# Fitting a nanobody to AfsQ1

The surface this nanobody covers on AfsQ1, a bacterial transcriptional regulatory protein, is built from helices and neighboring loops. Much of it is hydrophobic, with leucines, a methionine and aromatic rings lying alongside a few charged side chains.

The target sequence: MSEKKILFVDDEVQILQMLEEAFKLYDYKVLTAESAESALEILAKESIMVMFLDLKLPGMSGIDLCRQIRKKNQIAVIHALTGYSNFFGLLECRSAGFDDFFIKPVGLKALFKAAESAFEKIERWKVFEYDLA

The starting nanobody: QVQLQESGGGLEQPGGSLRLSCATSGVDLDSYIIGWYRQAPGKQRELVATFIVDDTIKYADFVEGRFTISRDNAKNTVYLQMNGLRPEDTAVYYCHALGLDYSSGLYKRYWGQGTQVTVSS

Structure prediction before any mutation:
């Protein structure tokens, strides 16, 4: 069975460390990135279909990162994490290709449920088990 | 304020049983990852058993079906039933909680004081 991989992108190291520890309890392979550029380097090497992107990142925003990902991957389930949300944030997230968004602070139960639902969706589609070029 | 208080440790013979309790306050048992770690002398603290979310449970491989984690939400208490005890189970057992602290907006980790379990060799 393929390893279930999740990518978390957030510039706050403490958040990444706690999320990595928590999600490894579910036997996920957890990958983390502190910037959009680092995330893209990981995605060039790994086939990841479930992601959580913080919108506020140094340099390229999480919105822009999602747009870049969507140029090559229309099937992945990509969730936005935002420390601030308003009407414009929602419309921009949907436009960028996010599947859903969560307003920080986000409880671990909500994130686990989102991840489980994302993998169930990917499984039903039975799409791509290989790297997309 | 979050508090975790373990009890139920003690001395047992190989093959014996103990039931550990973790009384909690300030913790929402349904929204926190909560369970048990242990630390033997000179070793790193290691997972024994934990609730994750939605009643999902993870056991360490060394448990081998001998231990059972449970909880009573009405009493705010998490339990570890330890059967088939072995000398290598000798350790301090810690209650552990990880979750979102709404007052600070941060993910936080909490440890109890620990309870000693000793299994004679």
């Amino acid at each position: 069975m393929s390893e279930k991989k999740i990518l978390f992108v957030d510039d706050e190291v403490q958040i990444l460390q706690m999320l990595e520890e928590a999600f490894k309890l579910y036997d996920y392979k957890v990958l983390t990135a502190e910037s959009a550029e680092s995330a893209l380097e990981i995605l060039a090497k790994e086939s990841i279909m479930v992601m959580f992107l913080d919108l506020k990142l140094p340099g390229m925003s999480g919105i822009d990162l999602c747009r870049q990902i969507r140029k090559k991957n229309q099937i992945a389930v990509i969730h936005a994490l935002t420390g601030y949300s308003n009407f414009f944030g929602l419309l921009e997230c949907r436009s960028a290709g996010f599947d859903d968004f969560f307003i920080k602070p986000v409880g671990l139960k909500a994130l686990f449920k989102a991840a489980e639902s994302a993998f169930e969706k990917i499984e039903r589609w039975k799409v791509f088990e290989y790297d997309l070029a | 304020q979050v508090q975790l208080q373990e009890s139920g440790g003690g001395l047992e013979q190989p093959g014996g049983s103990l039931r550990l309790s973790c009384a909690t306050s300030g913790v929402d048992l349904d929204s926190y990852i909560i369970g048990w770690y242990r630390q033997a002398p000179g070793k790193q603290r290691e997972l024994v058993a934990t609730f994750i979310v939605d009643d999902t449970i993870k056991y360490a491989d060394f448990v081998e079906g001998r231990f059972t984690i449970s909880r009573d939400n009405a009493k705010n208490t998490v339990y570890l039933q330890m059967n088939g005890l072995r000398p290598e189970d000798t350790a301090v057992y810690y209650c552990h909680a990880l979750g979102l602290d709404y007052s600070s907006g941060l993910y936080k980790r909490y440890w109890g004081q620990g309870t000693q379990v000793t299994v004679s060799s």

Every structure and binding outcome here is a computer prediction, and none comes from an experiment. Residues are numbered sequentially along each chain, not by an antibody scheme.

At the start, the binder's CDR1 places I33 against target A22, L25, L108 and F112. CDR2 covers the area around target L25, Y26 and F112, while CDR3 reaches target M18, E21 and the loop from P105 to G107. Each step mutates the parent sequence, meaning the best design so far, and its mutations are carried forward only if they improve on that parent.

1. Against the starting sequence, I to L at position 52 and V to P at position 53 are predicted to make a better binder. L52 keeps target L25 and Y26 but gives up F112, while P53 keeps target K109 and F112 but gives up Y26. Binder Y107 gains target I15, and binder T50 loses target L25. These contacts do not readily explain the gain, though proline may help by stiffening CDR2. Both mutations enter the parent sequence.

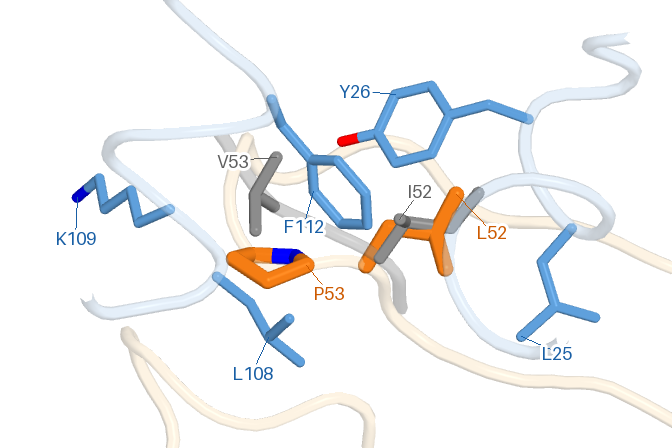
I to L at position 52 and V to P at position 53 near target L25, Y26, K109 and F112, with old side chains gray, new ones orange and target residues blue. In every panel, a dashed line is a polar contact in that particular model; the text goes by what most predictions agree on, which may be fewer bonds.

2. With D to M at position 30 and K to E at position 58, predicted binding goes down sharply. D30 only grazes target K109, but K58 forms a salt bridge with target D27. The variant cannot be placed reliably on the target. A plausible cause is that glutamate replaces an attraction to D27 with a repulsion.

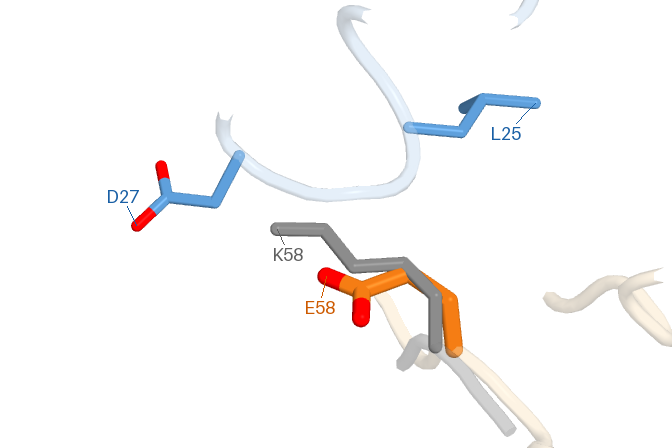
K to E at position 58, beside target L25 and D27.

3. Introducing L to F at position 98 and G to N at position 105 is expected to lower binding. L98 rests on target A22, and F98 adds M18 and L108, while N105 turns a faint contact with target P105 into a fuller one. However, binder L100 loses target V106 and binder Y107 loses target I15, so the added bulk may unsettle the rest of CDR3.

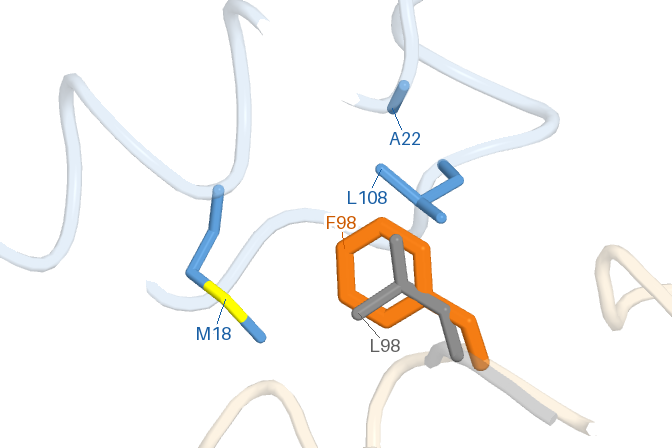
L to F at position 98, with target M18, A22 and L108.

4. L to G at position 98 and L to R at position 100 are predicted to render the nanobody far less potent at binding than its parent. The parent's leucines cover target A22 and the P105 to G107 loop, respectively. No dependable complex emerges for the variant, perhaps because it strips away one hydrophobic side chain and puts a charge in place of the other.

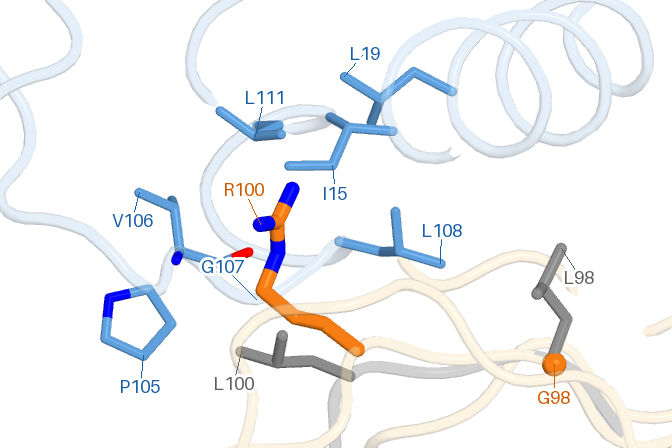
L to G at position 98 and L to R at position 100, laid onto the parent's pose near target P105, V106, G107 and L108.

5. Compared with the parent sequence, S to V at position 31 and L to H at position 52 are predicted to leave a much poorer binder. S31 hardly reaches target L108, whereas L52 lies against target L25 and Y26. The variant's placement is too uncertain to read contacts from, but polar histidine may be a poor match for that greasy patch.

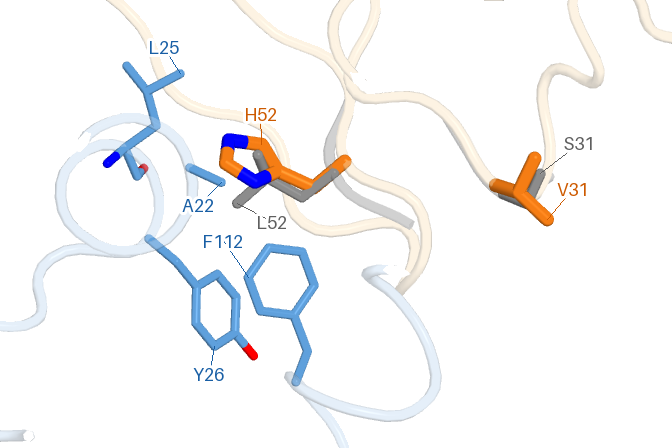
S to V at position 31 and L to H at position 52, with target A22, L25, Y26 and F112.

6. Computed binding goes up with L to M at position 98 and R to K at position 109. Where L98 meets only target A22, M98 also reaches M18, E21 and L108. Binder K109 preserves the contact with target M18 and the salt bridge to E21, and now lies against E21 too. Binder Y107 loses target I15. Flexible methionine may fit here more easily than the rigid ring of step 3, though either mutation could supply the gain. Both are kept.

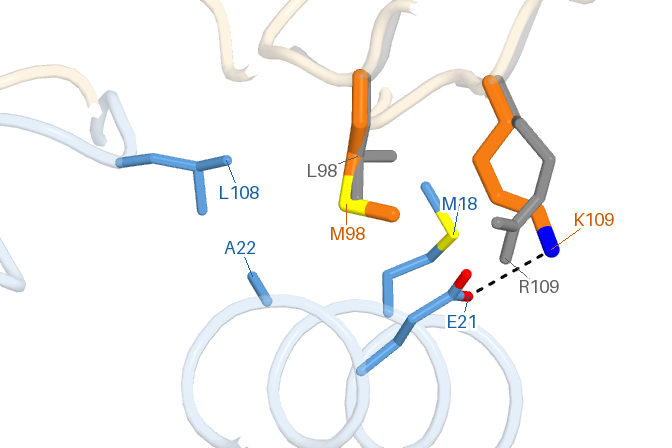
L to M at position 98 and R to K at position 109, with target M18, E21, A22 and L108.

7. Introducing K to H at position 58 and L to V at position 100 is expected to cut binding severely. H58 loses the salt bridge to target D27 and only brushes L25. V100 holds target P105 but no longer V106 or G107. Both replacements are shorter and histidine is mostly uncharged, so lost reach and lost charge are likely explanations.

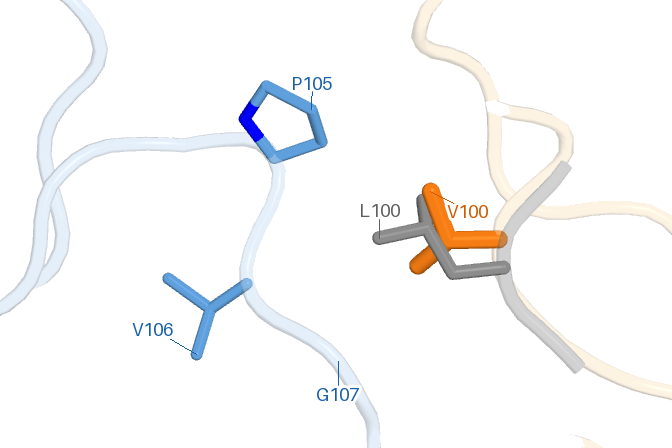
L to V at position 100, beside target P105, V106 and G107.

8. L to T at position 52 and D to V at position 54 make the nanobody less potent in modelled binding. The small, polar T52 leaves target L25 and scarcely meets Y26. V54 trades aspartate's hydrogen bond to target Y26 for contacts with K113 and E116. Removing a negative charge near target E116 might help, but apparently not enough to offset the thinner coverage of L25 and Y26.

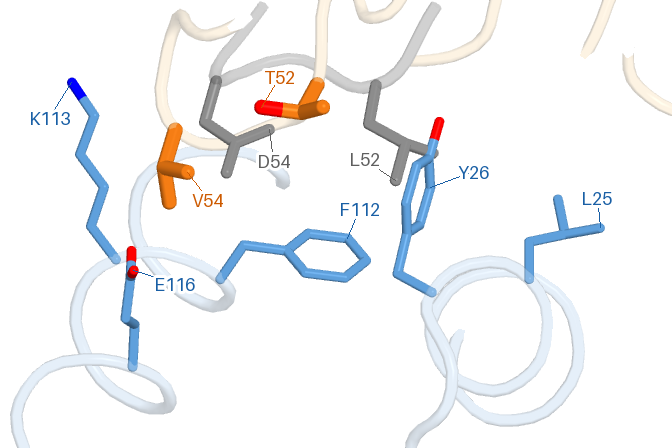
L to T at position 52 and D to V at position 54, with target L25, Y26, K113 and E116.

9. Against the parent sequence, Y to W at position 32 and L to F at position 52 are predicted to give a better binder. Neither residue at 32 has a lasting contact with the target. F52 keeps target L25 and Y26 and adds F112, while binder K58 gains a hydrogen bond to the backbone of target L25. A ring bridging the target's aromatic side chains is an appealing explanation, although W32 could contribute indirectly. Both join the parent sequence.

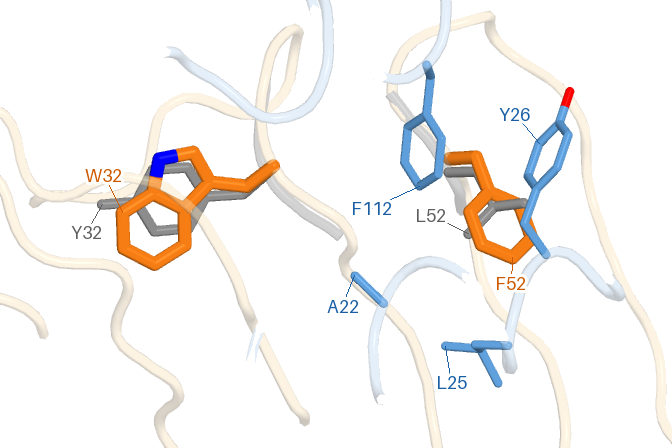
Y to W at position 32 and L to F at position 52, with target A22, L25, Y26 and F112.

10. With I to Y at position 33 and L to W at position 100, predicted binding falls steeply. In the parent, I33 nestles against target A22, L108 and F112, and L100 follows the target's P105 loop. The variant has no trustworthy bound arrangement, and one or both sites may lack room for a large ring.

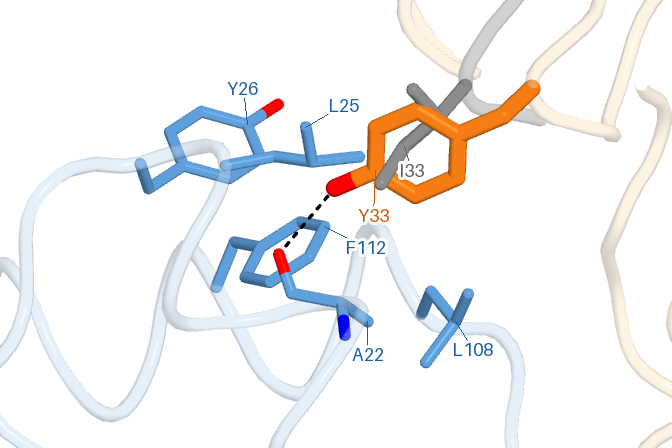
I to Y at position 33, with target A22, L25, L108 and F112.

11. Introducing F to I at position 52 and L to Y at position 100 is expected to lower binding greatly. I52 touches the same target residues as F52, but binder D54 and T56 lose their hydrogen bonds to target Y26. Y100 retains only target P105, letting go of V106 and G107. Shape seems to matter at these sites as well as hydrophobicity.

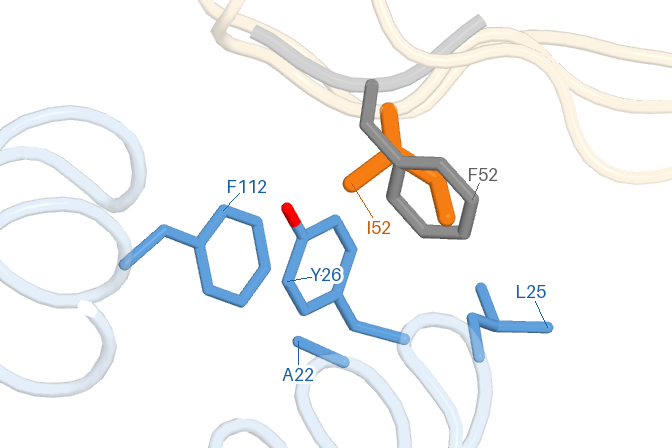
F to I at position 52, with target L25, Y26 and F112.

12. Y to G at position 107 and K to R at position 109 are predicted to render the binder less potent than its parent. Y107 lies across target I15, M18, L19 and L108 and hydrogen bonds to the backbone of V106, whereas glycine merely skims the surface. R109 keeps the salt bridge to target E21, so the missing ring is the likelier cause.

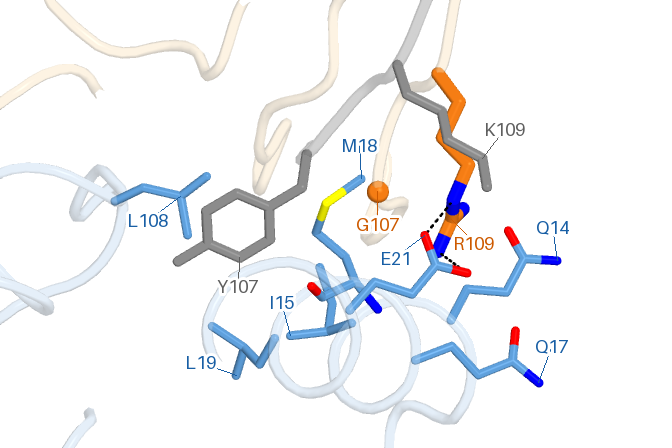
Y to G at position 107 and K to R at position 109, with target I15, M18, L19, E21 and L108.

13. Relative to the parent sequence, P to R at position 53 and G to W at position 99 are predicted to leave a far poorer binder. P53 sits against target K109 and F112, and G99 just reaches target L108. The variant finds no convincing position on the target. Arginine may be repelled by target K109, and tryptophan may crowd a spot suited to glycine.

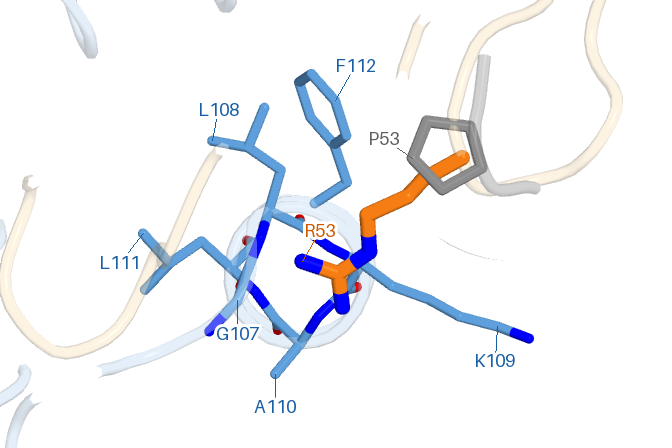
P to R at position 53, laid onto the parent's pose near target L108, K109 and F112.

14. Modelled binding drops a long way with P to Y at position 53 and K to E at position 58. Y53 keeps target K109 and F112 and adds K113 and a hydrogen bond to E116. E58, however, loses both the salt bridge to target D27 and the hydrogen bond to L25, and binder F52 parts from target F112. As in step 2, the charge reversal is a suspect, but it is not tested alone.

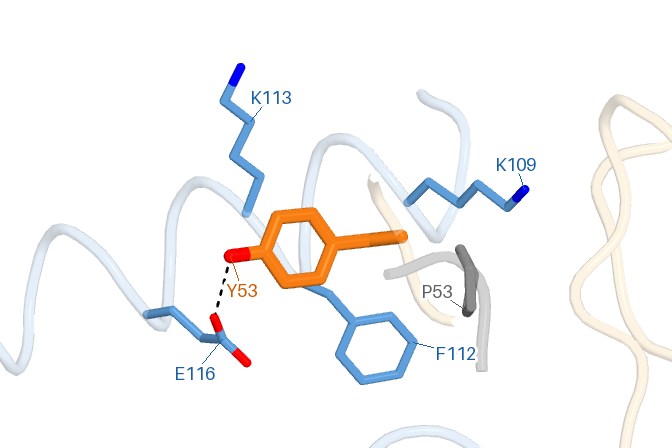
P to Y at position 53, with target K109, F112, K113 and E116.

15. Introducing L to N at position 100 and K to I at position 109 is expected to weaken binding drastically. Asparagine is close to leucine in size but polar, and it makes only glancing contact with the target's P105 loop. I109 still meets target M18 but cannot form a salt bridge with E21. Each site probably loses the chemistry that suits it.

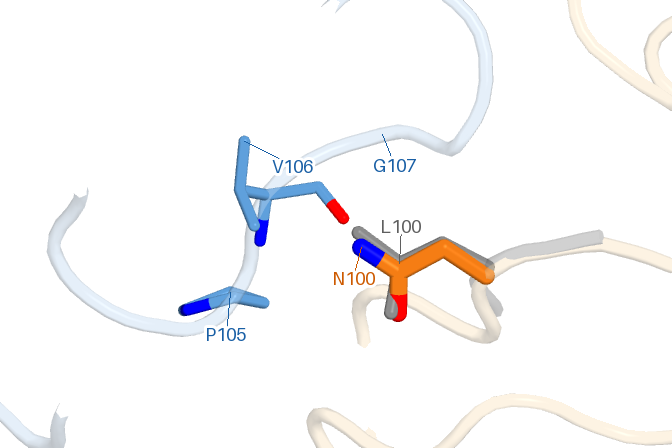
L to N at position 100, beside target P105, V106 and G107.

16. I to V at position 33 and F to V at position 52 make the nanobody less potent in computed binding. V33 only grazes target A22, L108 and F112, which I33 contacts fully. V52 still meets target L25, Y26 and F112, but binder D54 and K58 lose their hydrogen bonds to the target. The smaller side chains may underfill this part of the interface.

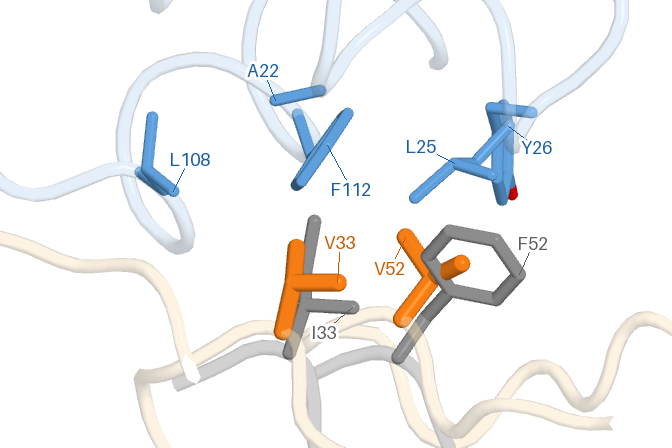
I to V at position 33 and F to V at position 52, with target A22, L25, Y26, L108 and F112.

17. Against the parent sequence, F to I at position 52 and K to Q at position 109 are predicted to give a poorer binder. I52 again keeps phenylalanine's partners while nearby hydrogen bonds disappear, this time from binder T56 and K58. Q109 replaces the salt bridge to target E21 with a hydrogen bond, which may not make up for the missing charge.

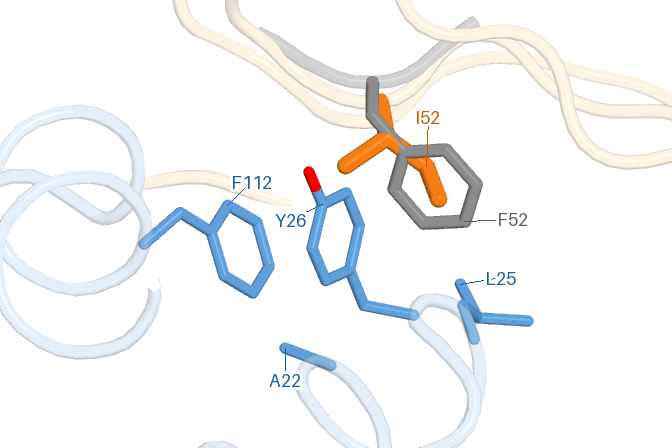
F to I at position 52, near target A22, L25, Y26 and F112.

18. With T to A at position 50 and G to T at position 99, predicted binding goes down heavily. A50 loses threonine's contact with target L25, and binder K58 loses its hydrogen bond there while gaining contacts with target Y26 and D27. T99, like glycine, hardly meets target L108. These modest shifts do not explain so large a fall, though CDR3 may need glycine's backbone freedom.

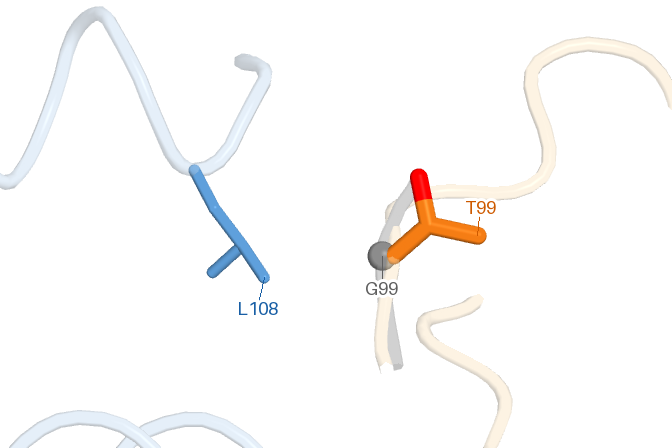
G to T at position 99, near target L108.

The best design overall comes from step 9 and is predicted to bind far better than the start. It carries Y to W at position 32, I to F at 52, V to P at 53, L to M at 98 and R to K at 109.

Its sequence: QVQLQESGGGLEQPGGSLRLSCATSGVDLDSWIIGWYRQAPGKQRELVATFFPDDTIKYADFVEGRFTISRDNAKNTVYLQMNGLRPEDTAVYYCHAMGLDYSSGLYKKYWGQGTQVTVSS

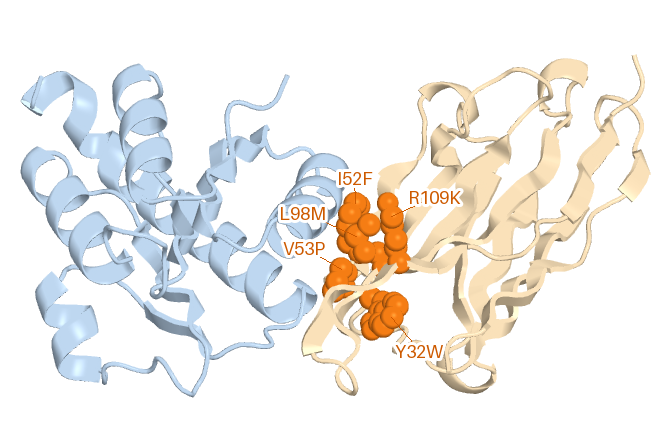
The final complex, with the target pale blue, the binder pale orange and side chains that differ from the start as orange spheres.

What does AfsQ1 want from a binder? Because the mutations come in pairs, preferences at single positions are inferences, but the predictions favor closely fitted hydrophobic side chains. These include binder I33 against target A22, L108 and F112, an aromatic F52 across target L25, Y26 and F112, and a compact P53 next to it. In CDR3 they favor a flexible M98 over target M18 and A22, L100 along the target's P105 loop, and the ring of Y107 against target I15, M18 and L19.

Around that core, the predictions favor positive charges at binder positions 58 and 109, facing target D27 and E21, and hydrogen-bonding side chains at 54 and 56 for target Y26. They argue against removing those charges, putting small or polar residues at 52, resizing I33, or replacing G99. Leucine at 100 looks especially worth keeping, since every variant with a shorter, aromatic, polar or charged replacement is predicted to bind far worse.